# Fitting a minibinder to a syringomycin biosynthesis enzyme

The surface this binder covers has two kinds of terrain. One is a helix near the target's C-terminus, where arginines flank a patch of hydrophobic side chains. The other is a group of loops mixing aromatic and polar residues. The target is a syringomycin biosynthesis enzyme from Actinomycetes, and the binder is an 81-residue minibinder with three helices.

Target sequence: MTAPLKDQDVARFHNDGYHFPVPVLTGSEAEETLGAVGRYRKRTAEAGGALARHWDHPKMHLVADWADRLVRDDRLVDIAEQLVGPDVLVWSTSLFTRAARSQDNLTWHQDAPYYGWQGWQGSVVRVWLALTPTTRENGTMRYAPMTHRQGLLPHRFEGTSPAELRRGERTDIAVDDSSAVDVVLTAGQCALHTPATVHCSGASVSEQGRVCFAVDYIAPTVAPTGGPDSALLVRGHDTTGHYELEEPLRTAFGAAEIQRFERATEIRFRRLGAVIRQVRAAAKTAPTVTG

Starting binder: MKEVKNKTLEKLIKWYEKQFGLKPEFELSKEVRKLVIEKLDELFDELMEEYKEEFPDEDEEEIEDEIYMEIAIVMYVMKIQ

Structure prediction before any mutation:
Amino acid sequence: MTAPLKDQDVARFHNDGYHFPVPVLTGSEAEETLGAVGRYRKRTAEAGGALARHWDHPKMHLVADWADRLVRDDRLVDIAEQLVGPDVLVWSTSLFTRAARSQDNLTWHQDAPYYGWQGWQGSVVRVWLALTPTTRENGTMRYAPMTHRQGLLPHRFEGTSPAELRRGERTDIAVDDSSAVDVVLTAGQCALHTPATVHCSGASVSEQGRVCFAVDYIAPTVAPTGGPDSALLVRGHDTTGHYELEEPLRTAFGAAEIQRFERATEIRFRRLGAVIRQVRAAAKTAPTVTG
Amino acid sequence: MKEVKNKTLEKLIKWYEKQFGLKPEFELSKEVRKLVIEKLDELFDELMEEYKEEFPDEDEEEIEDEIYMEIAIVMYVMKIQ
């Protein structure tokens, strides 16, 4: 059996907009990966950054050997294949952390309001892999079931507040907090959600921080707008021409790897800016919505 | 404190604080501020030319506000995801 999800799990993912838990790593593999993340963050903190460099998002797999290995791991790619089809690209890799007792939170939102994708429905999955336990007490994600069915919703960027230090955008959809589900995982398990699944996370009251690694897997048929973009082919074939195909990592933090990381990050930055520009221009002609 | 001032960064920070009532996160690191000085003016000038071409009926003050909003949103999306 090479199918990590049962048919009913696949159906639930498409019906509900998420599915968890899904076992991927052993506890010792998760612990080893967490150690690698720690070394990565120390290395990148010492290197500093320019405006166009975003070390924790979206292209860690182009410079970090542990991230490259993880996105290619058959346990993850098999899940992606079951959900998005036989041809699989890595679009982004991300680190999501919540420090012990952090007051950081994210309001109800969708991941992809400004991604500028055409044909994404049924062709994208975010894998949210716990490297530490995730619990209500340490600020885990919460999903609003079935909210992906409305597609991508308007979001307002209202800046950050003391209670929302990491995320300033929100959607207007009303969410019944009592119907939300907490994404409780043990280290090595993952959760799966769509680009349109409405979710949030709360502040931590725990003495333990939490760390998650996320991968966006897409089918090549997902077409970007607003300019060039890149992605890493990890299974099957891409004949669409929608993305510049990324070179796999050969040397962690090698000169060529850093150059490709910087290009991939810069083209993503420019494309997202162009998409935001067009979304905001279109909103100027829309009817006023009172709240 | 002794670093060369960057007009665009100062305007972006003031705009952000006026718009949202909050200090922007990107202003907190002296190393980031120094590195950005060399690139931010070029980015702003490029965006100004792109906006003028794409939205020729908008006046320059409106274009500047939209440039700051675009930069703020992209930085937020790229930094927090």

Every structure and every change in binding described here is computed, and none is confirmed by measurement.

## I71V and V74T

In a word, the prediction for these helix 3 mutations is "better". Binder position 71 goes from no steady contact to resting against the target's F269. At 74, threonine keeps F269 but trades I276 for L272 and G273.

Both mutations keep a branched side chain, and the smaller valine may let the helix settle differently. The whole binder shifts, though, so neither earns sole credit. Both carry forward.

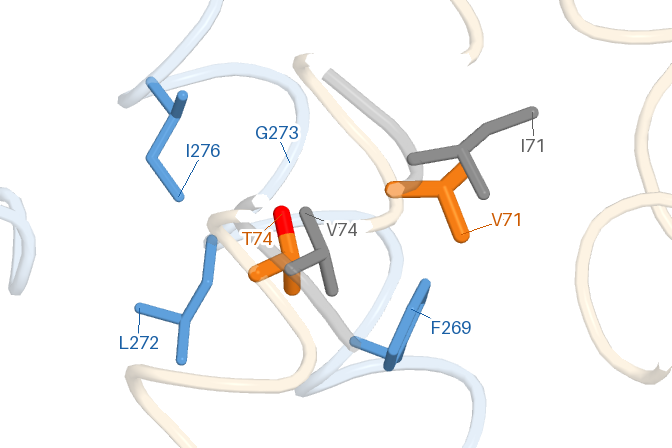
V74T and I71V beside target F269, L272, G273 and I276, with old side chains gray, new ones orange and target residues blue. The close-ups each come from a single predicted structure, whose polar contacts are dashed; the text follows the consensus of the predictions, so the two can differ.

## S29A, L47F and M75F

Between the best design so far and this variant, the better predicted binder is the variant. In helix 2, position 29 stays off the target, while 47 only grazes target R270 and R277, and now F269 too. In helix 3, F75 meets target F269 as methionine did, plausibly with a better ring-to-ring fit.

The binder shifts again. Its W15, Y16 and Q19 gain contacts with target L165, F157 and T107, respectively, while its E42 loses a salt bridge to R53. The gain belongs to the trio, and all three stay.

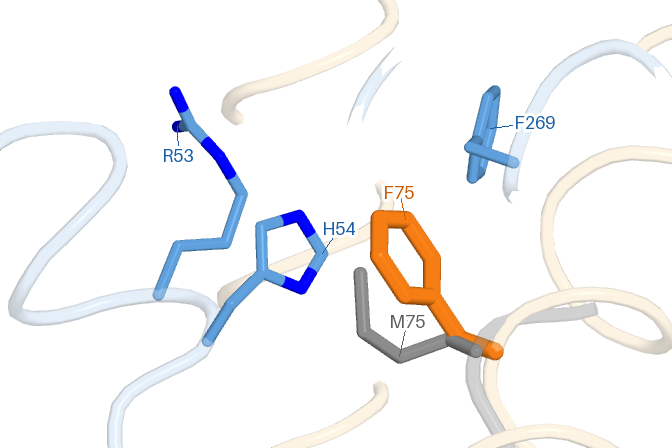
M75F with target R53, H54 and F269.

## F26Y, Y51F and E58L

Modelling suggests these mutations leave affinity far lower, with no reliable placement of the binder. Beforehand, loop residue F26 lies against target Q103 and D104, Y51 in helix 2 leans on R277, and loop residue E58 brushes K284. Adding one hydroxyl, removing another and dropping a charge look like modest changes, and the old contacts don't identify a culprit.

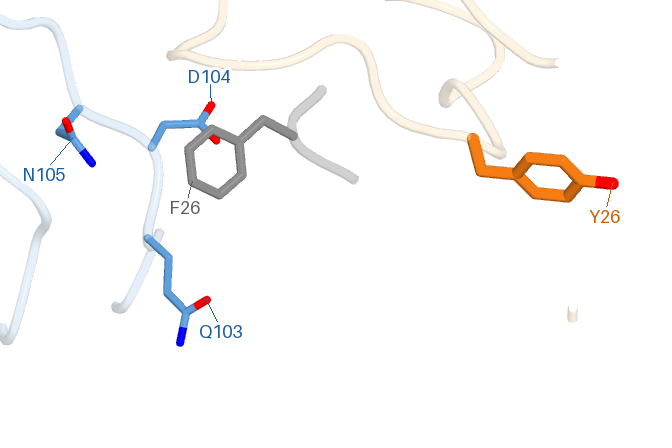
F26Y with target Q103, D104 and N105.

## E46Y and F75L

My short summary of this prediction is "much worse". Binder E46, in helix 2, forms a salt bridge with target R270, whereas tyrosine finds no steady partner. L75 still reaches target F269, but the binder moves and its K79 loses a hydrogen bond to the backbone of R53. The missing charge pair, the smaller side chain at 75, or both could be responsible.

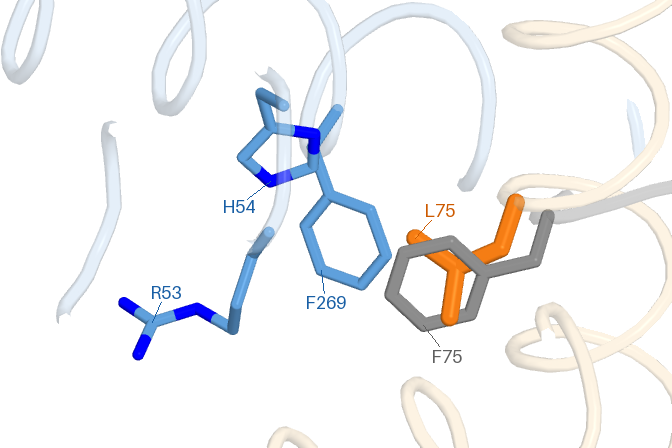
F75L with target R53, H54 and F269.

## L43V and E50S

Neither this variant nor the best design so far is clearly the better predicted binder, so nothing carries forward. Both mutations sit in helix 2, where position 43 hardly reaches the target with either side chain.

Serine at 50 gives up salt bridges to target R270 and R277 but hydrogen bonds to R277, as binder Y51 now does too. These bonds may compensate, which suggests the charge at 50 is dispensable.

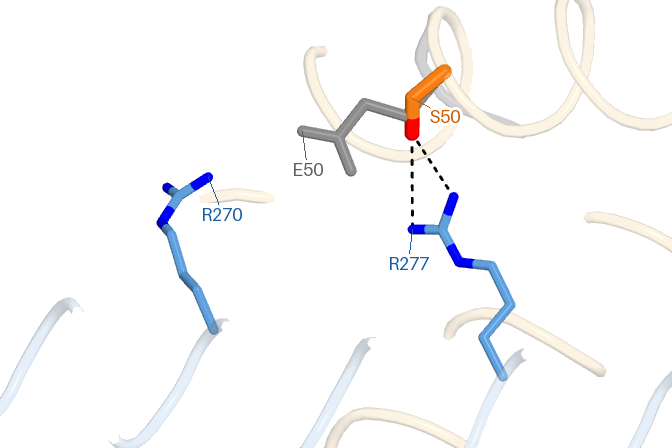
E50S with target R270 and R277.

## K18R and Q19I

These helix 1 mutations leave computed affinity about where it was. Position 18 goes from no steady contact to skimming target L165 and G168. Binder Q19 lies against target R156 and R170, with backbone hydrogen bonds to T107 and R156, while isoleucine instead meets L165. Hydrophobic packing seems to replace polar contacts at no net gain, and neither mutation is kept.

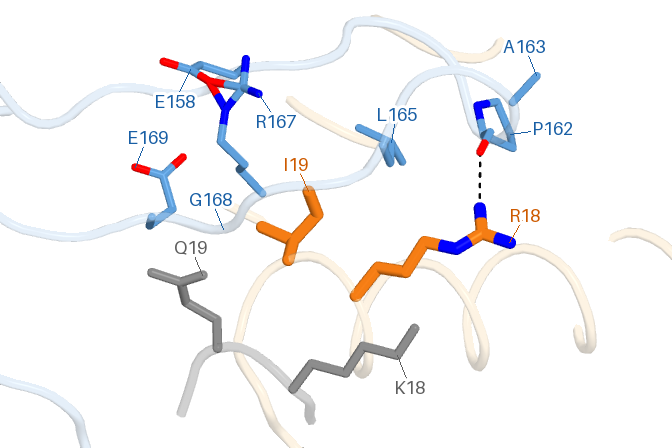
Q19I and K18R with target residues including P162, L165 and G168.

## G21A and L35F

The one-word forecast here is "worse". Loop residue G21 lightly touches target N105 and T107, while alanine sits against L165. In helix 2, F35 keeps leucine's contact with target R53 and adds F269.

However, the binder shifts, and W15, Y16 and Q19 lose their respective holds on target L165, F157 and T107. Perhaps the loop needs glycine's flexibility, or the larger ring displaces the binder.

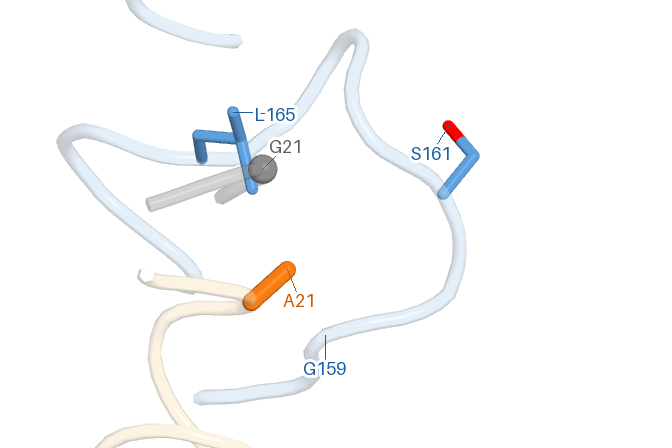
G21A with target G159, S161 and L165.

## E70D and I80W

Of the two designs, the best so far is predicted to bind far better than this variant. Shortening E70 in helix 3 loses contact with target G273 and moves its salt bridge from R277 to R280. In the binder's tail, W80 keeps target L106, adds Y114 and hydrogen bonds to H109.

Meanwhile, binder F55 leaves target R277 and A281, and K79 loses its bond to R53. Tryptophan's extra contacts apparently cannot offset the disruption, whichever mutation causes it.

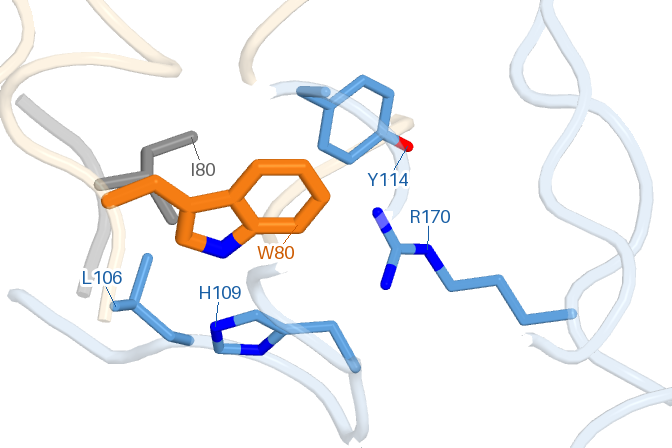
I80W with target L106, H109, Y114 and R170.

## F26R, E50Y and I73E

The model puts affinity far lower, with the binder in a different orientation. R26 loses phenylalanine's contacts with target Q103 and D104, and Y50 loses both arginine salt bridges. In helix 3, I73 nestles against target F157 and I276, while glutamate ends up by H54 and F269, paired with R53. A charge probably suits the original hydrophobic spot poorly, though it is only one of three changes.

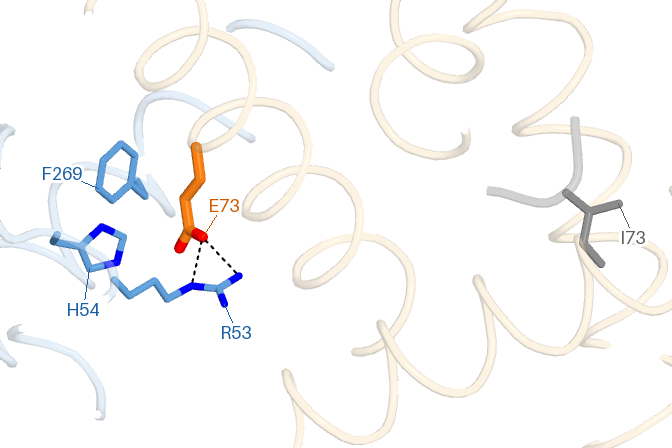
I73E with target R53, H54 and F269.

## E38K and E50D

Put briefly, the prediction is "far worse", and no dependable complex emerges. In helix 2, E38 pairs with target R53, so lysine could turn attraction into repulsion. Aspartate at 50 keeps the charge that engages target R270 and R277 but has less reach. Since serine is tolerated there, I suspect the charge reversal more.

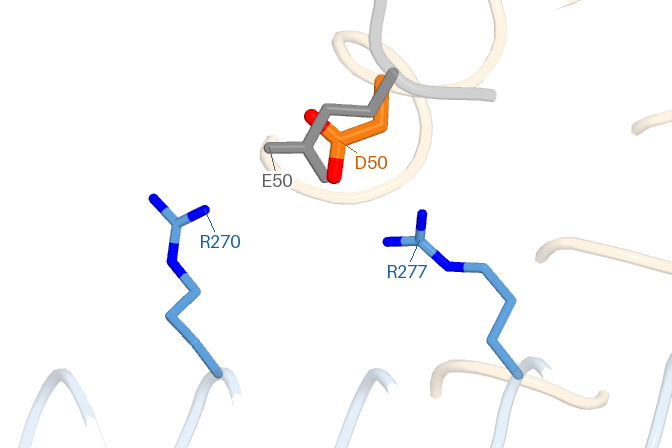
E50D with target R270 and R277.

## M69S and T74V

The best design so far beats this variant by a wide predicted margin, and the variant has no convincing placement. In helix 3, M69 spans target L165 and R280, a reach serine lacks. T74V restores the starting residue where threonine meets target F269, L272 and G273. Valine does allow a complex in the starting design, which tentatively points to M69S.

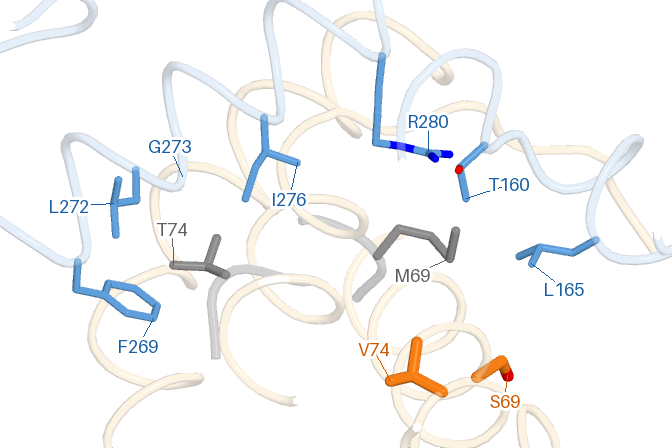
M69S and T74V with target residues including L165, F269, L272, G273 and R280.

## Q19P and K79E

Computed affinity falls far below the best so far, and the binder sits differently. P19 retains none of glutamine's target contacts, and proline may distort helix 1 in a way isoleucine would not.

At the end of helix 3, K79 bonds to the backbone of target R53 and pairs with D56. Glutamate, which should repel D56, merely grazes H109 and Y114. Either mutation could explain the drop.

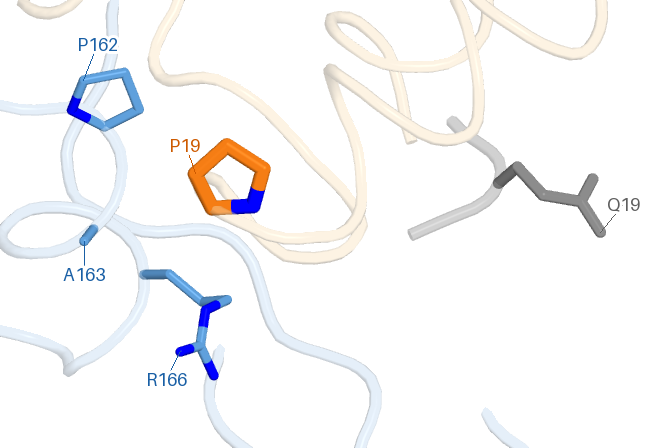
Q19P with target P162, A163 and R166.

## M69Q and K79N

"Much worse" sums up this prediction, which offers no trustworthy binding position. Glutamine is nearly methionine's length but polar, likely a poorer partner for target L165. Asparagine cannot replace lysine's salt bridge to target D56. Both helix 3 positions have now changed twice with poor results, though never alone.

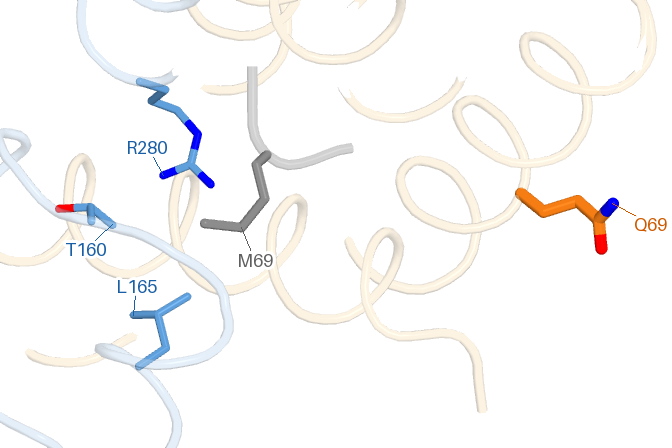
M69Q with target T160, L165 and R280.

## E58F and I73V

Set against this variant, the best design so far is by far the stronger predicted binder, and the variant cannot be placed reliably. E58F puts a hydrophobic ring in a loop near target K284. I73V trims a carbon from the side chain touching target F157 and I276. Looser packing or a disturbed loop may contribute, but the old contacts hardly explain so large a drop.

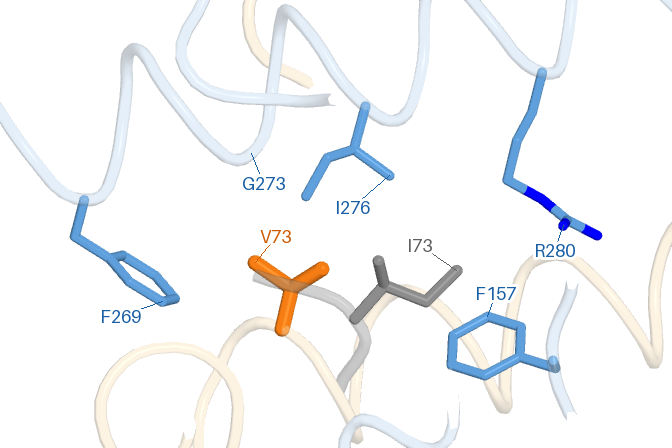
I73V with target F157, F269, G273, I276 and R280.

## F20H, E70D and M78Y

The model suggests far lower affinity and finds no credible arrangement for the complex. In helix 1, F20 rests on target L106 and H109 and bonds backbone to backbone with T107. Histidine makes that ring more polar.

E70D again shortens a partner of target R277. In helix 3, flexible M78 fits among target H57, P58, F269 and L272, where a rigid tyrosine may be too bulky. These effects cannot be separated.

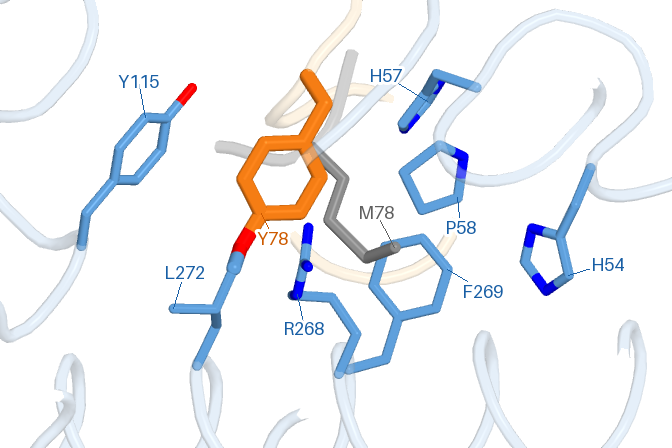
M78Y with target residues including H57, P58, F269 and L272.

## The best design overall

The best design carries S29A, L47F, I71V, V74T and M75F. It is predicted to bind far better than the start, and its modelled interface is a confident one.

Final binder: MKEVKNKTLEKLIKWYEKQFGLKPEFELAKEVRKLVIEKLDELFDEFMEEYKEEFPDEDEEEIEDEIYMEVAITFYVMKIQ

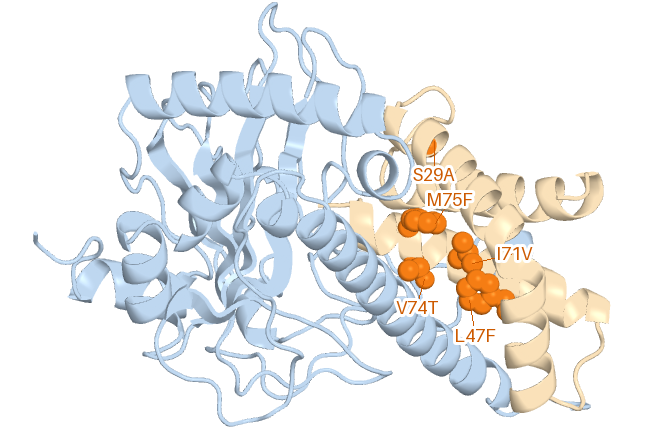
The final complex, with the target pale blue, the binder pale orange and side chains that differ from the start as orange spheres.

## What this target wants

The predictions favor a mostly hydrophobic face on binder helix 3. V71, T74, F75 and M78 gather around target F269, with compact branched side chains at 71 and 74. I73 covers target F157 and I276, and M69 reaches L165. From helix 1, aromatic W15, Y16 and F20 cover the target's loops.

Around this core, the predictions favor complementary charges: binder E38 for target R53, E46 for R270, E54 and E70 for R277, E66 for R280 and K284, and K79 for D56. Positions 18, 19, 43 and 50 tolerate some changes without a predicted gain.

The changes to avoid are charge reversals at 38 or 79, polar residues at 69 or 73, a shorter acid at 70, proline at 19 and extra bulk at 78 or 80. Each warning comes from mutations made in combination, so the predictions count against the combinations more firmly than against any single change.